Biochemist: Which surface of S100-B does this minibinder cover?

The target sequence is MSELEKAMVALIDVFHQYSGREGDKHKLKKSELKELINNELSHFLEEIKEQEVVDKVMETLDNDGDGECDFQEFMAFVAMVTTACHEFFEHE

The starting binder is NMLERIIKRLERLEKINIRKLKRLYKKASGKNKKKIKKFFREDLKEVSKHRKKYKKAKRRGSSNAEKLAKRLILYSILFNLRAQKLIAIAQ

A model of the two together, with the target as the first chain:
């Protein structure tokens, strides 16, 4: 498997590790999204403790207004984080 | 450092999205015009507040600067995602 394919599998695996905990195992609840961010993105993002911040993140990601984050919405978030980071490794 | 580069990258994206939203605002009517006006009133104010806090802490050499950088990164990401969604709706 290529490095790109390994990265894609890793993203899928991380999403399901957190979405598989409660309720709809294919979507992230606010608590699961909060834990994912705090555990997996701590080098880029400050720990989310306040409910107001959790609510804002979910409101931003949740396109269909069901209060949960699906895989497509999660990937949009990851894409923005990755885009912000990509010049980190470039010369100039 | 790493966080500073990420912040500058996100700020460049903010400027691009703001420029697009200003063009769309001139052409927009009704619901979309109100949404863009609200976005500038609320979302831009919020990210600016966090940026100001970070810059102040960095200038002072505060031990809080890294924590505030990571918080600014979050709010800048949210700003850009919300801007892009609004641009898509208003086009």

Structural biologist: It covers a largely hydrophobic patch formed by the target's helices and a connecting loop, with charged residues along the rim. Binder helices 1 and 3 make most of the contacts, and helix 2 reaches the edge. Every structure and outcome here is computed, and none comes from a measurement.

Biochemist: Call the best design so far the parent. What does K67N do in the first round?

Structural biologist: It is predicted to diminish binding. Lysine and asparagine at this helix 3 position both rest against target E46. Binder R71 gains a salt bridge to that glutamate but loses its hydrogen bond to the target E47 backbone, perhaps a poor trade.

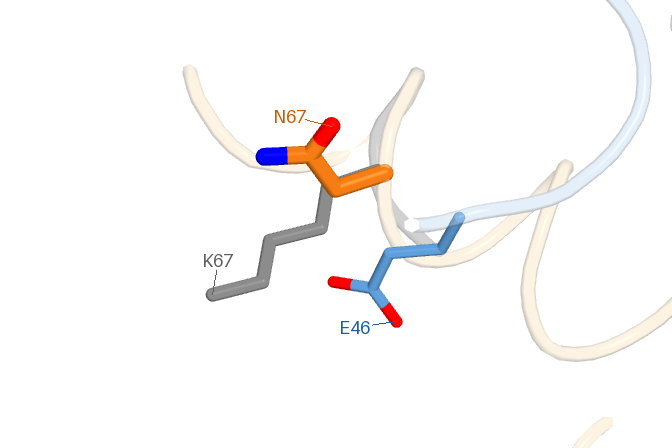
K67N beside target E46, with the old side chain gray, the new one orange and the target's residues blue. The close-ups each come from a single predicted structure, whose polar contacts are dashed; the discussion ignores those that don't recur across predictions.

Biochemist: And N80Y, further along helix 3?

Structural biologist: Predicted binding is weaker. The ring lies on target M80, as the asparagine does. Binder R82 gains a salt bridge to target E59, while binder R9 loses contact with target A84, so the added bulk may disturb the fit.

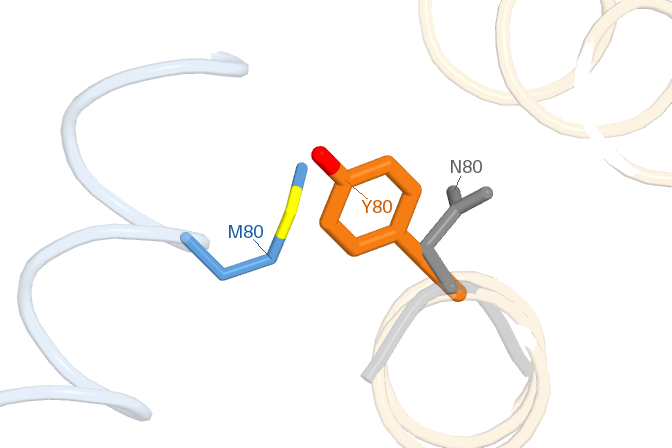
N80Y beside target M80.

Biochemist: What about E46D+L78I?

Structural biologist: Computed binding goes down sharply. On helix 2, the shorter aspartate keeps the salt bridge to target K56 but no longer packs against it. On helix 3, leucine touches target V57 and T60, whereas isoleucine touches K56 and V57. Binder L74 also loses target V57. Both substitutions conserve chemistry, suggesting that shape matters, but either could be responsible.

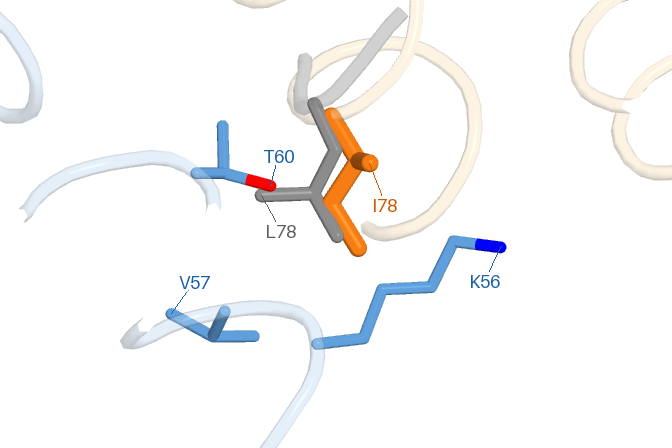
L78I with target K56, V57 and T60.

Biochemist: How does K67R+L78W fare?

Structural biologist: It is predicted to be strongly deleterious. No reliable binding arrangement emerges, so I cannot describe new contacts. Tryptophan may be too large for the leucine's place against target V57 and T60.

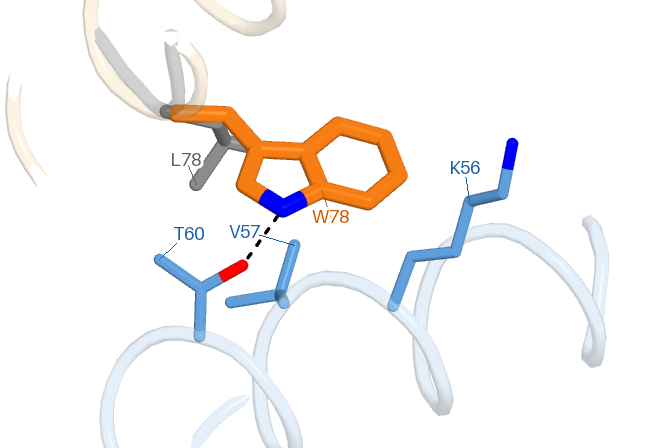
L78W with target K56, V57 and T60.

Biochemist: And L10F+L78H?

Structural biologist: Predicted binding is far weaker, and the binder's placement is again uncertain. In the parent, L10 on helix 1 lies against target A84. Both leucines become rings, and either ring might fit badly.

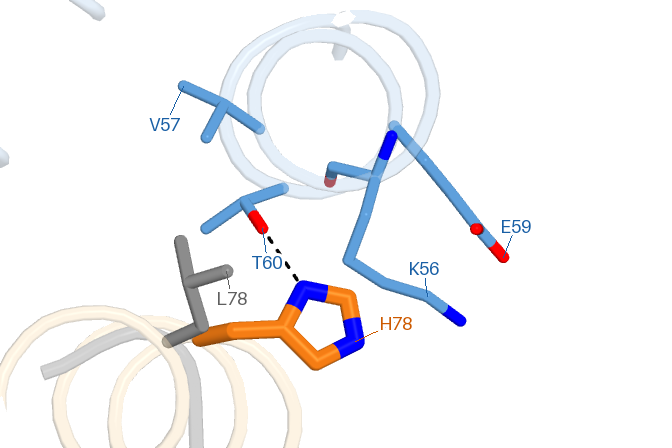
L78H with target K56, V57, E59 and T60.

Biochemist: What does L3K do on helix 1?

Structural biologist: Computed binding goes down. The leucine only grazes target H43 and F44, while lysine hydrogen-bonds to the H43 backbone. However, binder R71 loses its contacts with target E46 and E47, which may outweigh the new bond.

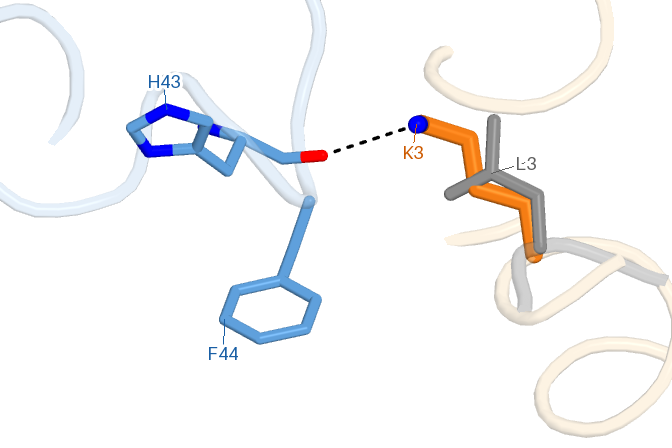
L3K near target H43 and F44.

Biochemist: What happens with K67R+L78Y?

Structural biologist: The pair is predicted to diminish binding greatly. The original residues touch target E46, V57 and T60, but this complex is too uncertain to show what replaces those contacts.

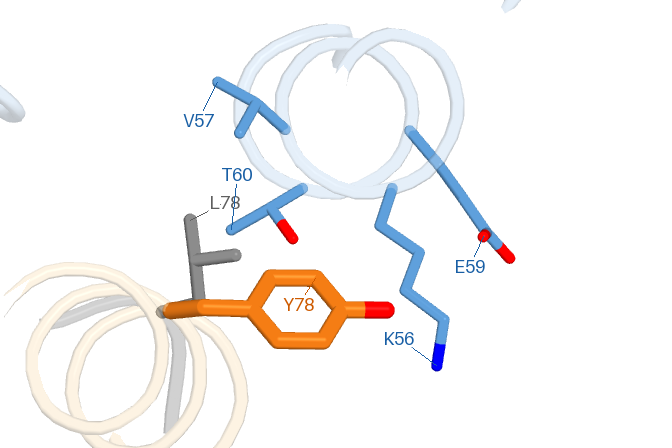
L78Y with target K56, V57, E59 and T60.

Biochemist: And R5A+R9Q, both on helix 1?

Structural biologist: They are predicted to boost binding, and this design becomes the parent. Alanine keeps the arginine's contact with target F88. Glutamine stays against target A84 but gives up packing on E87 and hydrogen bonds to H86 and the T83 backbone. Those losses do not explain the gain. Trimming positive charge from a very basic helix might help, though neither substitution can be credited alone.

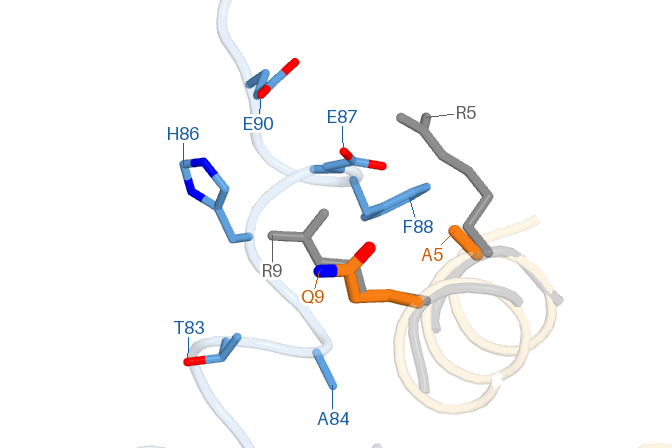
R5A+R9Q with target T83, A84, H86, E87 and F88.

Biochemist: How does L78R+K85Y compare with that parent?

Structural biologist: Computed binding goes down steeply, with no dependable placement. Parent L78 lies against target K56, V57 and T60, and binder K85, late in helix 3, hydrogen-bonds to target N63 and the T60 backbone. Arginine may be a poor replacement for compact nonpolar packing, but the tyrosine could contribute.

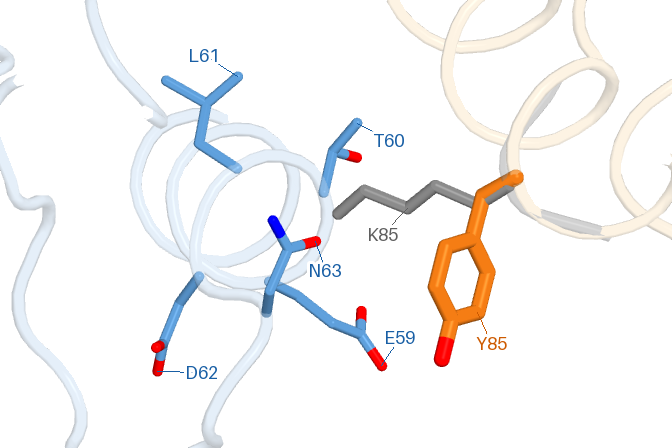
K85Y, overlaid on the earlier design's pose, with target E59 through N63.

Biochemist: What about Y75F on helix 3?

Structural biologist: It is predicted to be neutral, so the parent stays. Without its hydroxyl, the ring goes from brushing target V53 to packing against it. Binder R82 gains a salt bridge to target E59, but binder L74 loses target V57, and these changes may cancel.

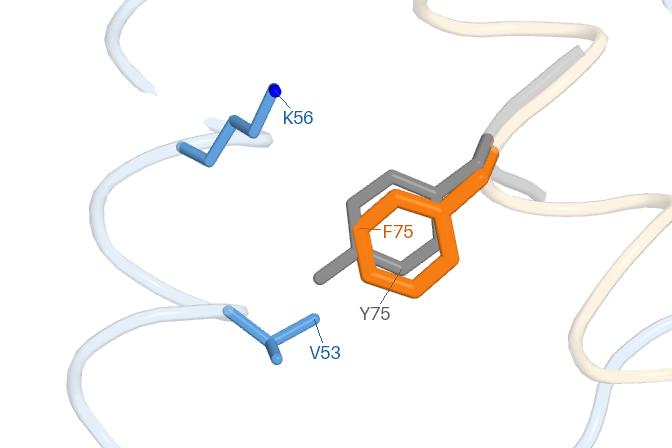
Y75F near target V53 and K56.

Biochemist: And I73V+L78E?

Structural biologist: Predicted binding is much weaker. Valine, on helix 3, retains the contact with target L45. Glutamate keeps the leucine's neighbours and adds a hydrogen bond to the target V57 backbone, while binder K67 and R71 gain salt bridges to target E46. The contacts alone do not explain the drop, though burying a carboxylate may cost more than these bonds repay.

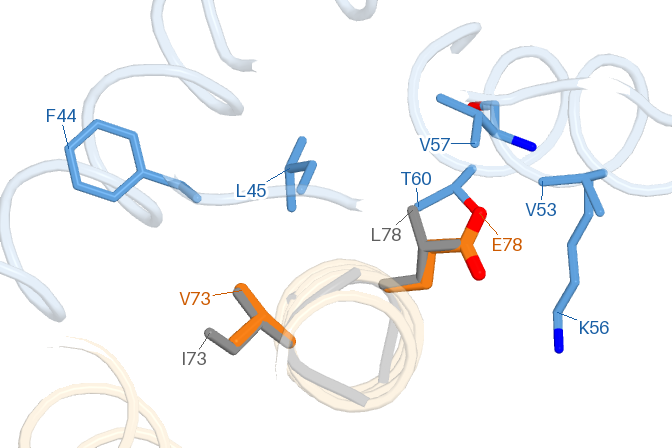
I73V+L78E with target L45, K56, V57 and T60.

Biochemist: What comes of K67V+K85G?

Structural biologist: Computed binding is about unchanged, and neither is kept. Valine still touches target E46, while glycine loses the lysine's hydrogen bonds to target T60 and N63. Those bonds seem dispensable, unless the valine compensates.

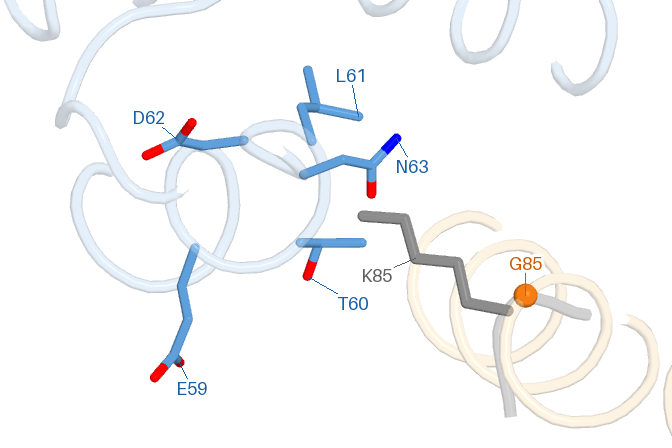
K85G with target E59 through N63.

Biochemist: And K70T+R82A, both on helix 3?

Structural biologist: That is predicted to be highly deleterious. Binder K70 stretches along target F44, L45 and E46 and hydrogen-bonds to the S42 backbone, whereas threonine reaches only target E46. Alanine removes a positive charge near target K56 but nearly loses T60. Binder I6, I73 and L81 also lose packing, so one or both long side chains may help seat the binder.

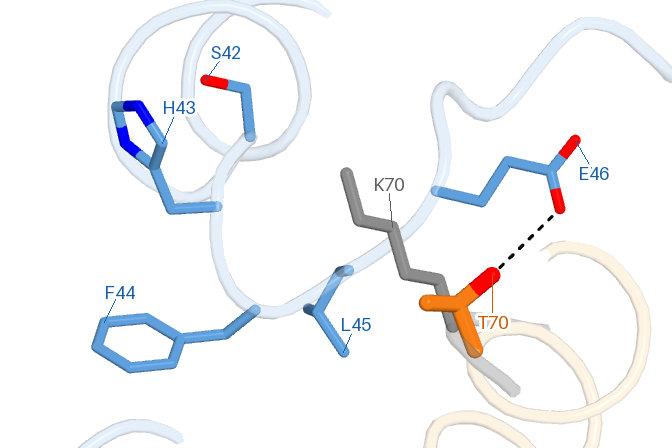
K70T with target S42 through E46.

Biochemist: How about Y75M+L78Y?

Structural biologist: Computed binding goes down a long way. No trustworthy arrangement shows what replaces the parent's light touch on target V53 or its packing around V57. Losing binder L78 is a plausible cause, although this round does not isolate it.

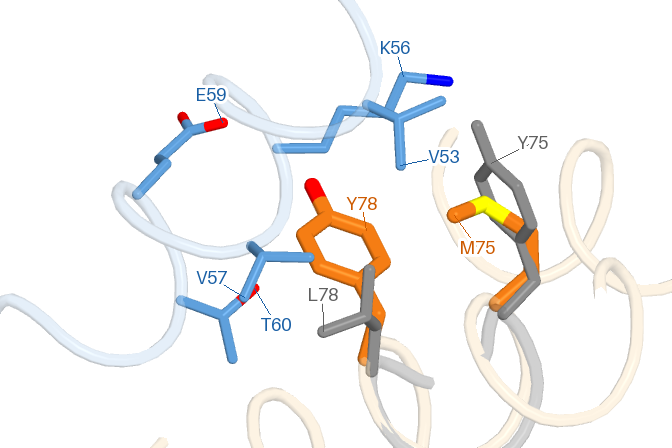
Y75M+L78Y with target V53, K56, V57 and T60.

Biochemist: What does I6M do on helix 1?

Structural biologist: Predicted binding is stronger, and the substitution joins the parent. Methionine touches the same target residues as isoleucine: F44, A84 and C85. I would infer that its flexible, unbranched chain settles better among them.

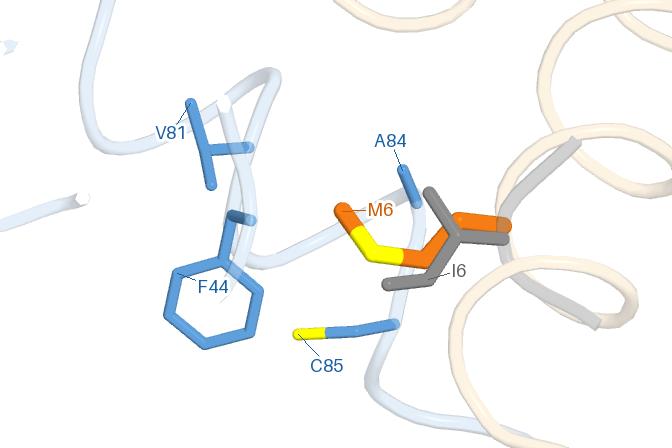
I6M with target F44, V81, A84 and C85.

Biochemist: And L3M?

Structural biologist: It is predicted to diminish binding. The leucine's glancing contact with target H43 and F44 disappears, and binder K70 loses those same partners. As with L3K, binder R71 loses its bond to the target E47 backbone, so position 3 may act indirectly.

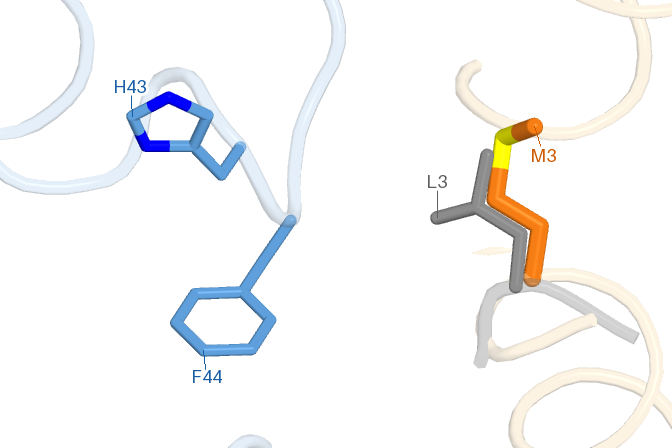
L3M near target H43 and F44.

Biochemist: What about E46W on binder helix 2?

Structural biologist: Computed binding goes down. Glutamate forms a salt bridge with target K56, which tryptophan merely skims, and binder D43 loses its bridge to that lysine too. New contacts from binder Y75 and R82 apparently do not make up for the lost charge pairing.

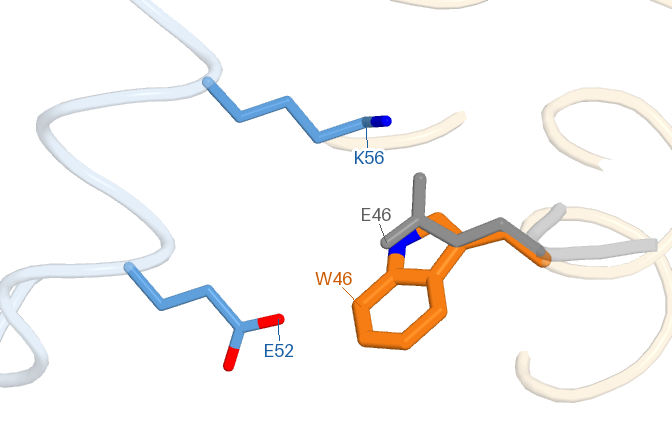
E46W near target E52 and K56.

Biochemist: Which design is best overall?

Structural biologist: The one carrying R5A+I6M+R9Q, whose predicted binding is far stronger than the starting design's.

Its sequence is NMLEAMIKQLERLEKINIRKLKRLYKKASGKNKKKIKKFFREDLKEVSKHRKKYKKAKRRGSSNAEKLAKRLILYSILFNLRAQKLIAIAQ

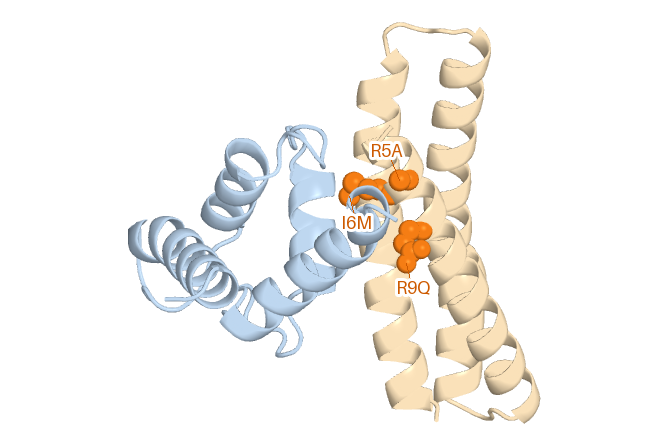
The final complex, with the target pale blue, the binder pale orange and the side chains of R5A+I6M+R9Q as orange spheres.

Biochemist: So what does this target want from a binder?

Structural biologist: The predictions favor a nonpolar face on helix 3, with binder L74, I77, L78 and L81 covering target L45, I48, V57, T60, F77, M80 and V81. Leucine looks safest at 78: every replacement accompanies a large predicted loss, although always alongside a second substitution. On helix 1, they favor methionine at 6 among target F44, A84 and C85, flanked by binder M2 and L10, with alanine at 5 and glutamine at 9 taken together.

Around the rim, they favor keeping binder D43 and E46 opposite target K56, the long K70 and R82 as a pair, and R71 bonded to the target loop's backbone. They argue against rings or charges at binder position 78, tyrosine at 80, tryptophan at 46, asparagine at 67, and lysine or methionine at 3. An extra hydrogen bond or salt bridge does not by itself promise stronger predicted binding.